The target was 3-hydroxybutyryl-CoA dehydrogenase.

Target sequence: MKLEDVKKIAVIGSGAMGNGIAQVCAQAGIKAVMVDIKQEFIDKGMATINKSLDTLVSKGKMTAEKKAEVIGNLSTSLNNAEAVKDVQVIIEAVPEIMSLKKTVCAEICAAAPADALFASNTSTMSISPRGPSMGVPGLGR

Starting minibinder: GPSESKVRKMFEDALSILVESLAKEDGEIKEIVVYDPDDENYSPPGRIFLYSKKNPELVRAYKDILKEIAEEEGLKYRER

Here is the predicted structure of the unmutated complex.
């Protein structure tokens, strides 16, 4: 899979980092599903994106039609496994203190396409060679 | 769909957000280190993990972009 074959991305986390990444992807024409554990966090993330896009429109840097297209590239989910079934890239965008448990990471890896790229900025998550297609090793999750 | 240059710019922007997160957590970031998930060694903070079992071309594209970001930010780039 080449870079230009990436059509959809999952962003794990809807906070400052996650909603920013989701917005950048959507503005580039890449579908982005923004995932979090509570609807409240997702709603705040979407509100932040809408406010940012509204500012771009008000400054003449984006048309209202382009904003609608960008929003159309965004989706949300409360379910990691469902969100990652059809993505080419998964970006974990949570602070390290809120990093995914090993069991959640294994669920994501098992549900994602075998050729998906997983990128994370945290050292607390283990991505074992025995991981996504083979299940989670032991209770060390 | 979007052109290759637009997709590349999107990844540059997305990965720059990820790198800025590392800088905020550690205060000062001197390097970006990309770890192979097959390496059993624990990595310290300030690391980016890349994993793909079947897509080495996409992993290479991500590494190239991360290297470019590191150069632009005055950071060292290492693979381990």
């Amino acid at each position: 899979m080449k870079l230009e074959d990436v059509k959809k991305i999952a962003v794990i986390g809807s906070g400052a980092m996650g909603n920013g990444i989701a917005q950048v992807c959507a503005q580039a024409g890449i579908k982005a599903v923004m995932v979090d554990i509570k609807q409240e966090f997702i709603d705040k993330g979407m509100a932040t994106i809408n406010k940012s896009l509204d500012t771009l429109v008000s400054k003449g840097k984006m048309t209202a039609e382009k904003k609608a297209e960008v929003i159309g590239n965004l989706s949300t989910s409360l379910n990691n496994a469902e969100a990652v079934k059809d993505v080419q890239v998964i970006i974990e965008a949570v602070p390290e203190i809120m990093s995914l448990k090993k069991t959640v990471c294994a669920e994501i890896c098992a549900a994602a396409p075998a050729d998906a790229l997983f990128a994370s900025n945290t050292s607390t998550m283990s991505i074992s060679p025995r991981g996504p297609s083979m299940g989670v090793p032991g209770l060390g999750r | 769909g979007p052109s290759e240059s637009k997709v590349r710019k999107m990844f540059e922007d997305a990965l720059s957000i990820l790198v800025e997160s590392l800088a905020k957590e550690d205060g000062e970031i001197k390097e970006i280190v990309v770890y192979d998930p097959d390496d059993e060694n624990y990595s310290p903070p300030g690391r980016i993990f890349l994993y793909s079992k079947k897509n080495p071309e996409l992993v290479r594209a991500y590494k190239d972009i991360l290297k470019e970001i590191a150069e632009e930010e005055g950071l060292k780039y290492r693979e381990r």

All structures and binding effects described here were predicted by computation, not measured at the bench.

The first variant was S21F, in the binder's first helix, where Ser21 touched the target's Met17 and hydrogen-bonded to its Asn121. It came out about level with the starting design in the prediction and was not kept. Phe21 lay against the target's Ala16 and Met17, so added nonpolar contact may have offset the lost hydrogen bond.

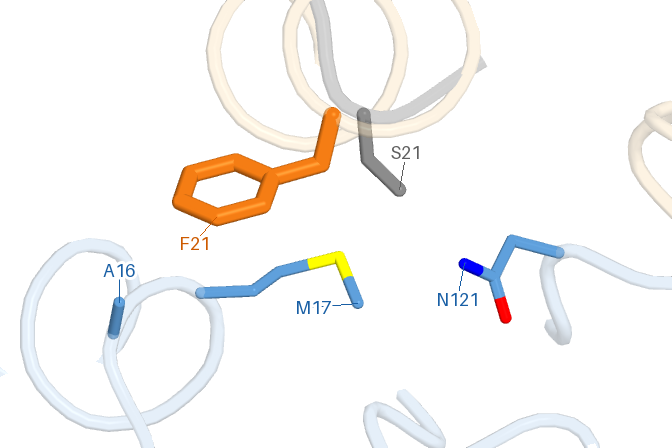
S21F near target Ala16, Met17 and Asn121, with the old side chain gray, the new one orange and target residues blue. The close-ups each come from a single predicted structure, whose polar contacts are dashed; the text goes by what most predictions agree on, which may be fewer bonds.

Y51L changed the binder's second strand, where Tyr51 paired backbone to backbone with the target's Phe118. The calculation disfavored it and found no reliable binding arrangement. Leucine can make the same backbone bond, so the contacts did not explain the loss.

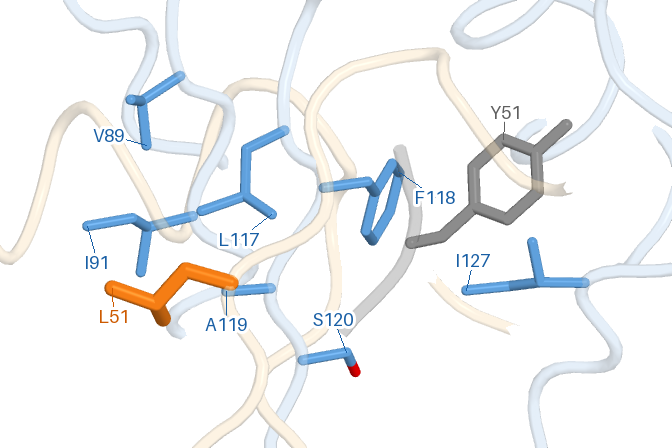
Y51L laid onto the earlier design's pose, near target Leu117, Phe118 and Ala119.

Y51A cut the same strand-pairing tyrosine down to a methyl group. This variant also came out behind in the prediction, with no dependable placement on the target. The tyrosine side chain perhaps helped to hold the strand in its pairing shape.

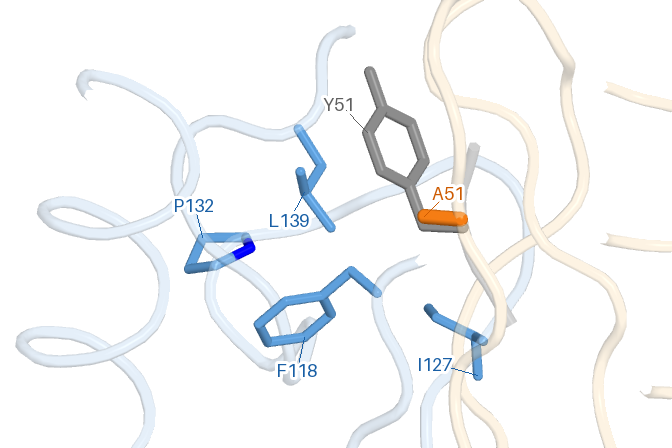
Y51A with target Phe118, Ile127, Pro132 and Leu139.

Next came M10F+A14P+L18I+P45Y. In the first helix, Met10 sat among the target's Val24, Cys25, Ala28 and Ile30, Ala14 grazed its Ile21 and Val24, and Leu18 met its Asn121. The binder's loop residue Pro45 brushed target Ser123. The set was disfavored by the calculation, which could not dock it with confidence. A proline within a helix was a plausible cause, but no mutation was isolated.

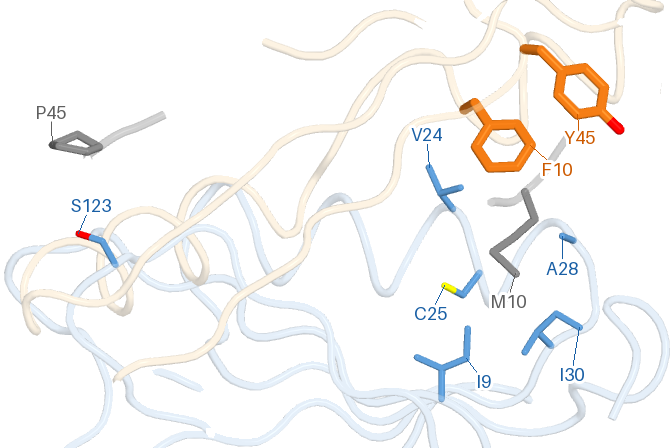
M10F and P45Y laid onto the earlier design's pose, near target Val24, Cys25, Ala28, Ile30 and Ser123.

R47G removed a second-strand side chain that only skimmed the target's Ser120, Asn121 and Thr122. It came out far ahead in the prediction and became the current lead. Gly47 formed a backbone hydrogen bond with target Thr122, extending the strand pairing. Elsewhere, the binder's Lys6 and Glu25 no longer sat close to like charges on the target. Shedding the bulky, charged arginine probably let the strand settle more comfortably.

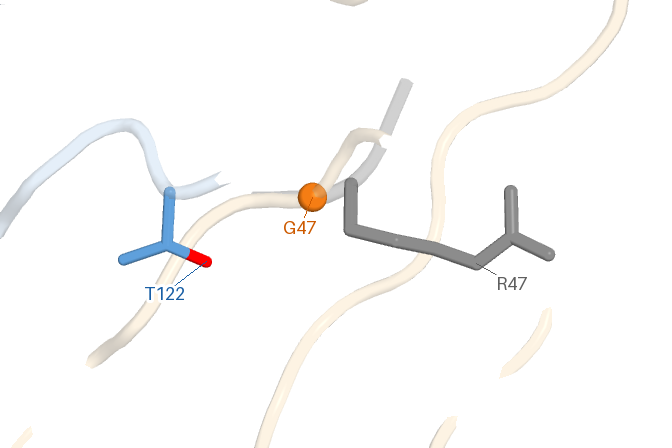
R47G beside target Thr122.

A61L enlarged a second-helix alanine that touched the target's Leu3. The calculation favored the current lead over this variant. Leu61 still reached that leucine, but the binder shifted and its Leu58 and Tyr62 lost their hold on it. The branched side chain may have displaced its neighbors.

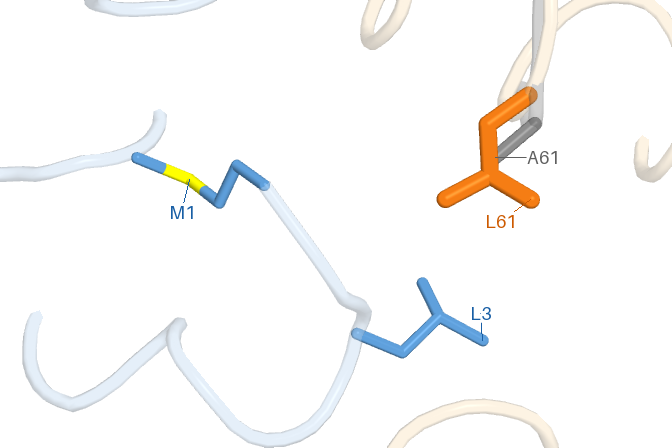
A61L with target Met1 and Leu3.

Y51E replaced the tyrosine that, in the current lead, both paired with the target's Phe118 and rested against its Cys109. The prediction put the variant behind. Glu51 kept the backbone bond but lost the cysteine contact, suggesting that a carboxylate was a poor substitute for the ring on this nonpolar surface.

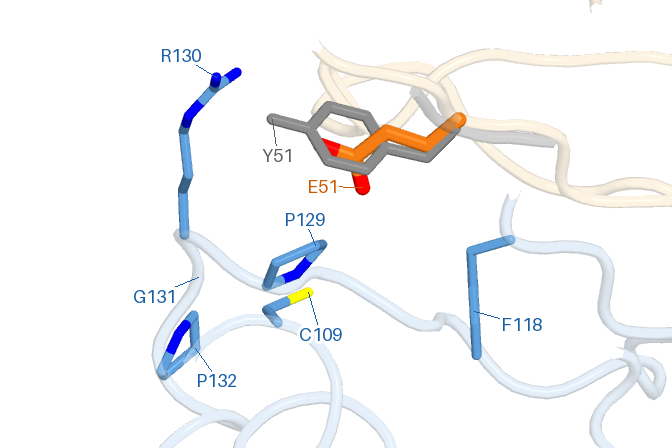
Y51E with target Cys109, Phe118 and Pro129 to Pro132.

I48V+F49L+L50F+Y51F rewrote much of the second strand. Ile48 had grazed the target's Ser120 and Asn121, while Phe49, Leu50 and Tyr51 had touched its Phe118, Ala119 and Cys109, respectively. The calculation disfavored the combination. Strand pairing survived, but Leu49 lost target Phe118, Phe50 moved to target Leu117, and Phe51 traded the cysteine for target Phe118 and Pro129. Side-chain fit seemed to matter beyond simple hydrophobicity, though no one mutation could be blamed.

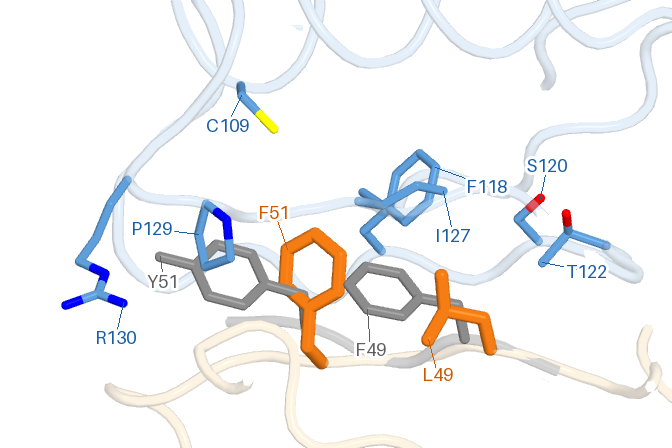
F49L and Y51F near target Cys109, Phe118, Ser120 and Pro129.

E40P altered a binder loop residue that had no lasting contact with the target. Favored by the calculation, it took over as the current lead. Pro40 touched the target's Cys109, and the binder's Pro44 gained contact with target Thr122. Proline may have stiffened the loop in a useful shape while supplying a small nonpolar surface.

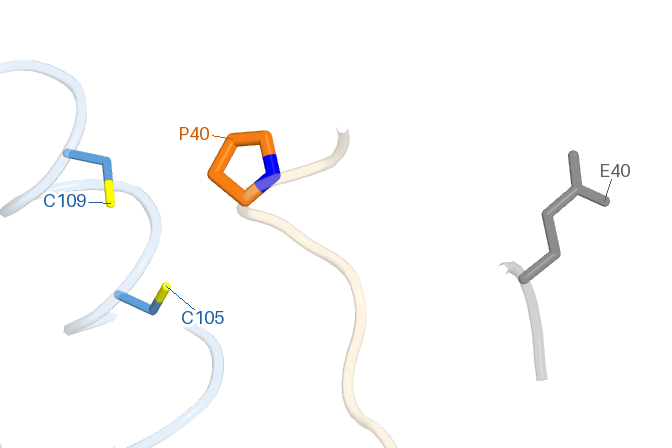
E40P near target Cys105 and Cys109, with the old binder laid onto the new pose.

N55H lay in the loop after the second strand, where Asn55 touched the target's Asp115 and hydrogen-bonded to its backbone. It fell far behind in the prediction. His55 bonded to the backbone of target Met1 instead, the binder shifted, and its Phe49 and Tyr51 lost the target's Cys105 and Cys109. The ring was probably too bulky for this turn.

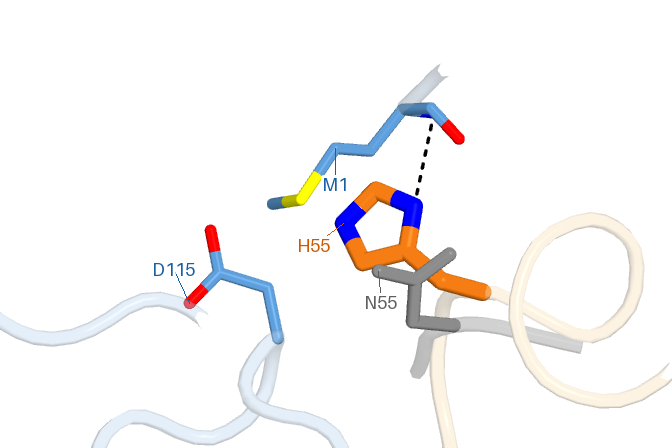
N55H with target Met1 and Asp115.

In V7F+A14L+I48Y+K54R, each side chain grew. Val7 had touched the target's Leu3, Ala14 had grazed its Ile21, Val24 and Ile91, Ile48 had met its Asn121, and Lys54 had lain against its Ala114 and Asp115. The calculation strongly disfavored the set. Phe7 and Leu14 made fuller contacts, but the binder moved, its Phe11 lost target Val6, and Arg54 lacked the lysine's backbone bond to target Ala114. The combined bulk may have overfilled the interface.

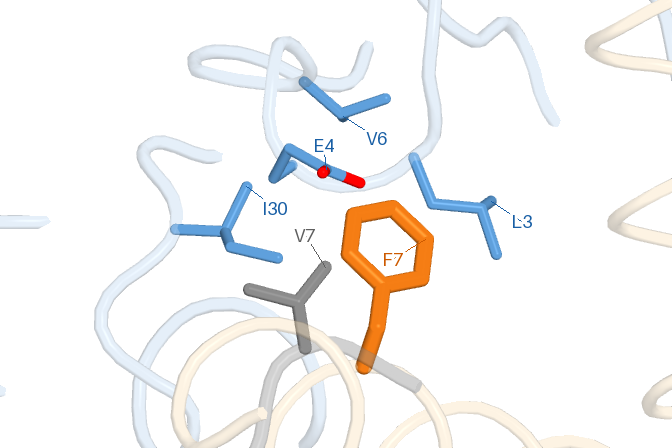
V7F with target Leu3, Glu4, Val6 and Ile30.

K53I changed a loop lysine that touched the target's Ala114 and shared a backbone hydrogen bond with it. The variant finished far behind in the prediction. Ile53 made no sustained target contact, and the binder's Pro44 and Ile48 also lost contacts. Isoleucine, which branches close to the backbone, may have resisted the shape this turn required.

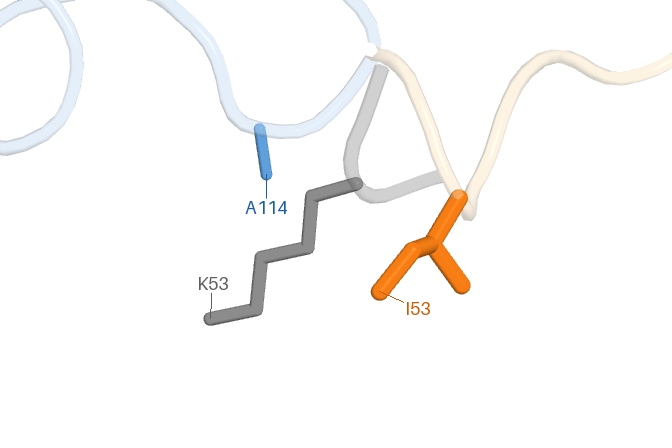
K53I beside target Ala114.

E57M replaced a second-helix glutamate at the fringe of the target's Met1 and Lys2. It was disfavored by the calculation. Met57 found no steady partner. A weak attraction to the target's lysine may have been lost, although the contacts offered little explanation.

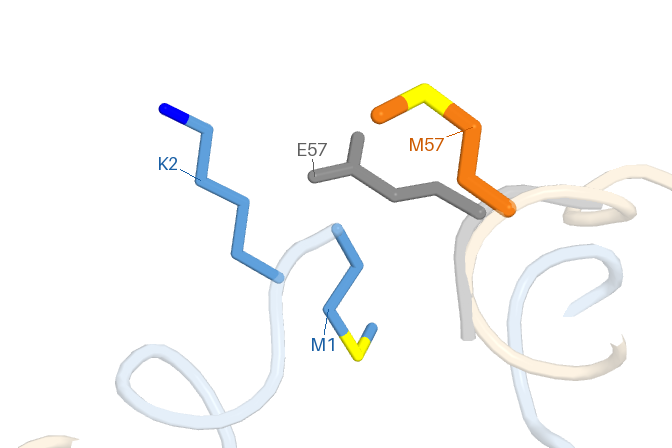
E57M with target Met1 and Lys2.

Y62F removed the hydroxyl from a second-helix ring that lay against the target's Leu3, Val89, Leu117 and Ala119. The prediction placed it ahead, making it the current lead. Phe62 kept these contacts except the alanine, and the binder's Asn55 gained a hydrogen bond to the backbone of target Met1. A purely nonpolar ring likely suited a patch where a hydroxyl was costly to bury.

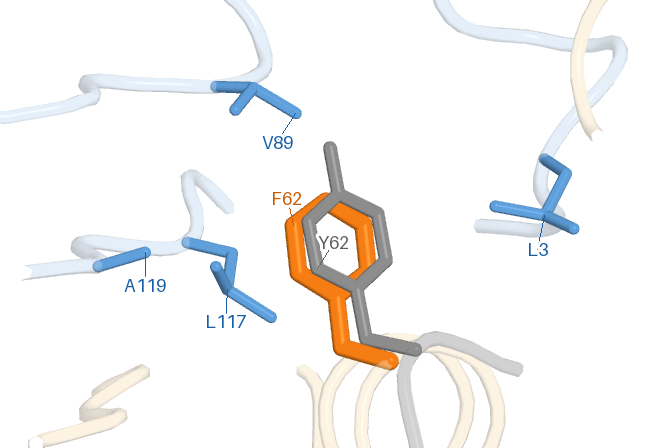
Y62F with target Leu3, Val89, Leu117 and Ala119.

M10Q put an amide in place of the methionine nestled among the target's Val24, Cys25, Ala28 and Ile30. This variant came out behind in the prediction. Gln10 hydrogen-bonded to the backbone of target Ala28 but lost the valine and cysteine. The new bond apparently did not repay the lost hydrophobic packing.

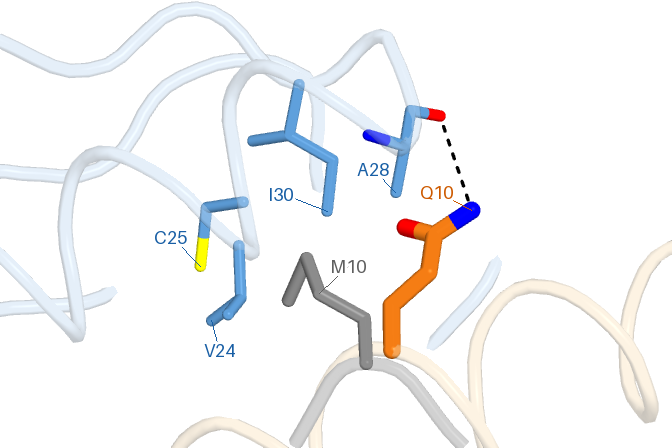
M10Q with target Val24, Cys25, Ala28 and Ile30.

L18M+G27P+N55S+A61R spanned both helices and two loops. Leu18 had touched the target's Ile91, Ser120 and Asn121, and Gly27 had no stable partner. Asn55 had bonded to the backbones of target Met1 and Asp115, and Ala61 had touched target Leu3. The calculation favored the set, and it became the current lead. Met18 exchanged target Ile91 for Ala119, while Pro27 stayed off the interface. Ser55 kept only the bond to target Met1, and Arg61 still met target Leu3. No mutation could be credited alone, but the arginine suggested that size by itself had not been leucine's problem at position 61.

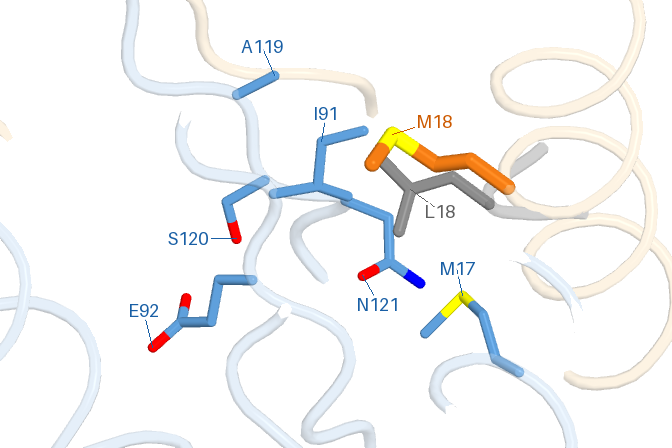
L18M with target Met17, Ile91, Glu92 and Ala119 to Asn121.

K6R+I17V+E57M+F62E altered both helices. Lys6 had touched the target's Ala28, Ile17 its Met17, Gly20 and Ile21, and Phe62 its Val89 and Leu117, while Glu57 had skirted its Met1 and Lys2. The variant trailed far behind in the prediction, and no credible complex emerged. Placing a charge in the hydrophobic site at position 62 was a likely contributor, although E57M had already been unfavorable alone.

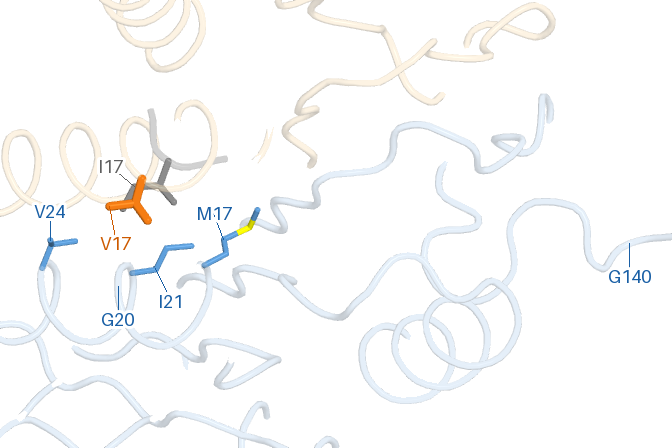
I17V with target Met17, Gly20, Ile21, Val24 and Gly140.

E25K+D26N+G46D+G47R included a return to arginine at position 47. Glu25 had brushed the target's Ser123, Asp26 had no regular contact, Gly46 had skimmed target Thr122 to Thr124, and Gly47 had hydrogen-bonded to that Thr122. The set was heavily disfavored by the calculation. Asp46 and Arg47 both bonded to the threonine through their backbones, but the binder's Pro44 no longer rested against it and Leu22 lost target Asn121. Arginine thus did not prevent the pairing itself. Crowding from replacing the glycines was plausible, but was not isolated.

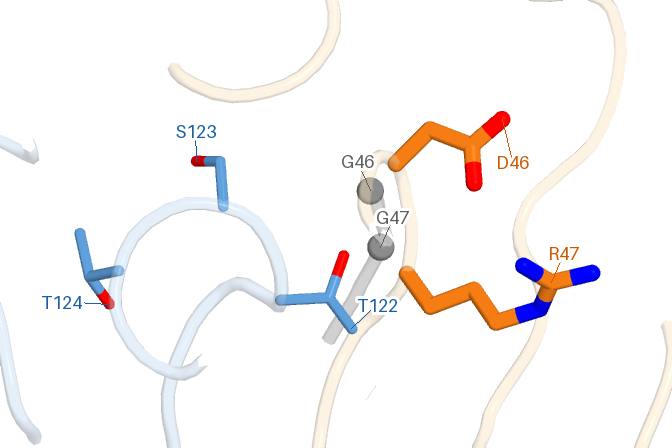
G47R and G46D with target Thr122, Ser123 and Thr124.

The best design overall carried L18M+G27P+E40P+R47G+N55S+A61R+Y62F. It came out far ahead of the start in the prediction, with a confidently modelled interface.

Final sequence: GPSESKVRKMFEDALSIMVESLAKEDPEIKEIVVYDPDDPNYSPPGGIFLYSKKSPELVRRFKDILKEIAEEEGLKYRER

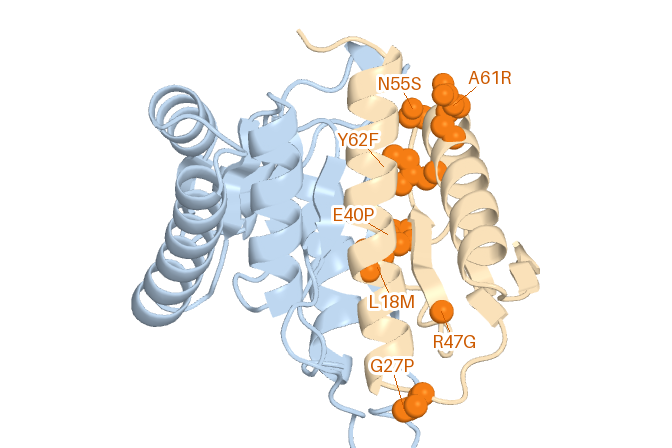
The final complex, with the target pale blue, the binder pale orange and side chains that differ from the start as orange spheres.

For this target, the predictions favored a strand paired with its Phe118 to Thr122 segment, supported by hydrophobic helix faces. On the binder's strand, they favored glycine at 47 and retention of Phe49, Leu50 and Tyr51, with the rings against the target's Cys105, Phe118 and Cys109. In the first helix, position 10 preferred methionine for the pocket around target Val24 and Ile30, while the nonpolar Val7, Phe11, Ile17 and Met18 carried further contacts. In the second helix, position 62 preferred phenylalanine against target Val89 and Leu117, alongside the binder's Leu58 and Val59.

In the binder's loops, the calculation favored proline at 40, although its cysteine contact did not persist in the final model, along with lysine at 53 and a small polar residue at 55. It disfavored polar substitutes in the hydrophobic sites, loss of Tyr51 or Glu57, arginine at 47, leucine at 61, and branched or bulky replacements in the turn beside the target's Ala114 and Asp115.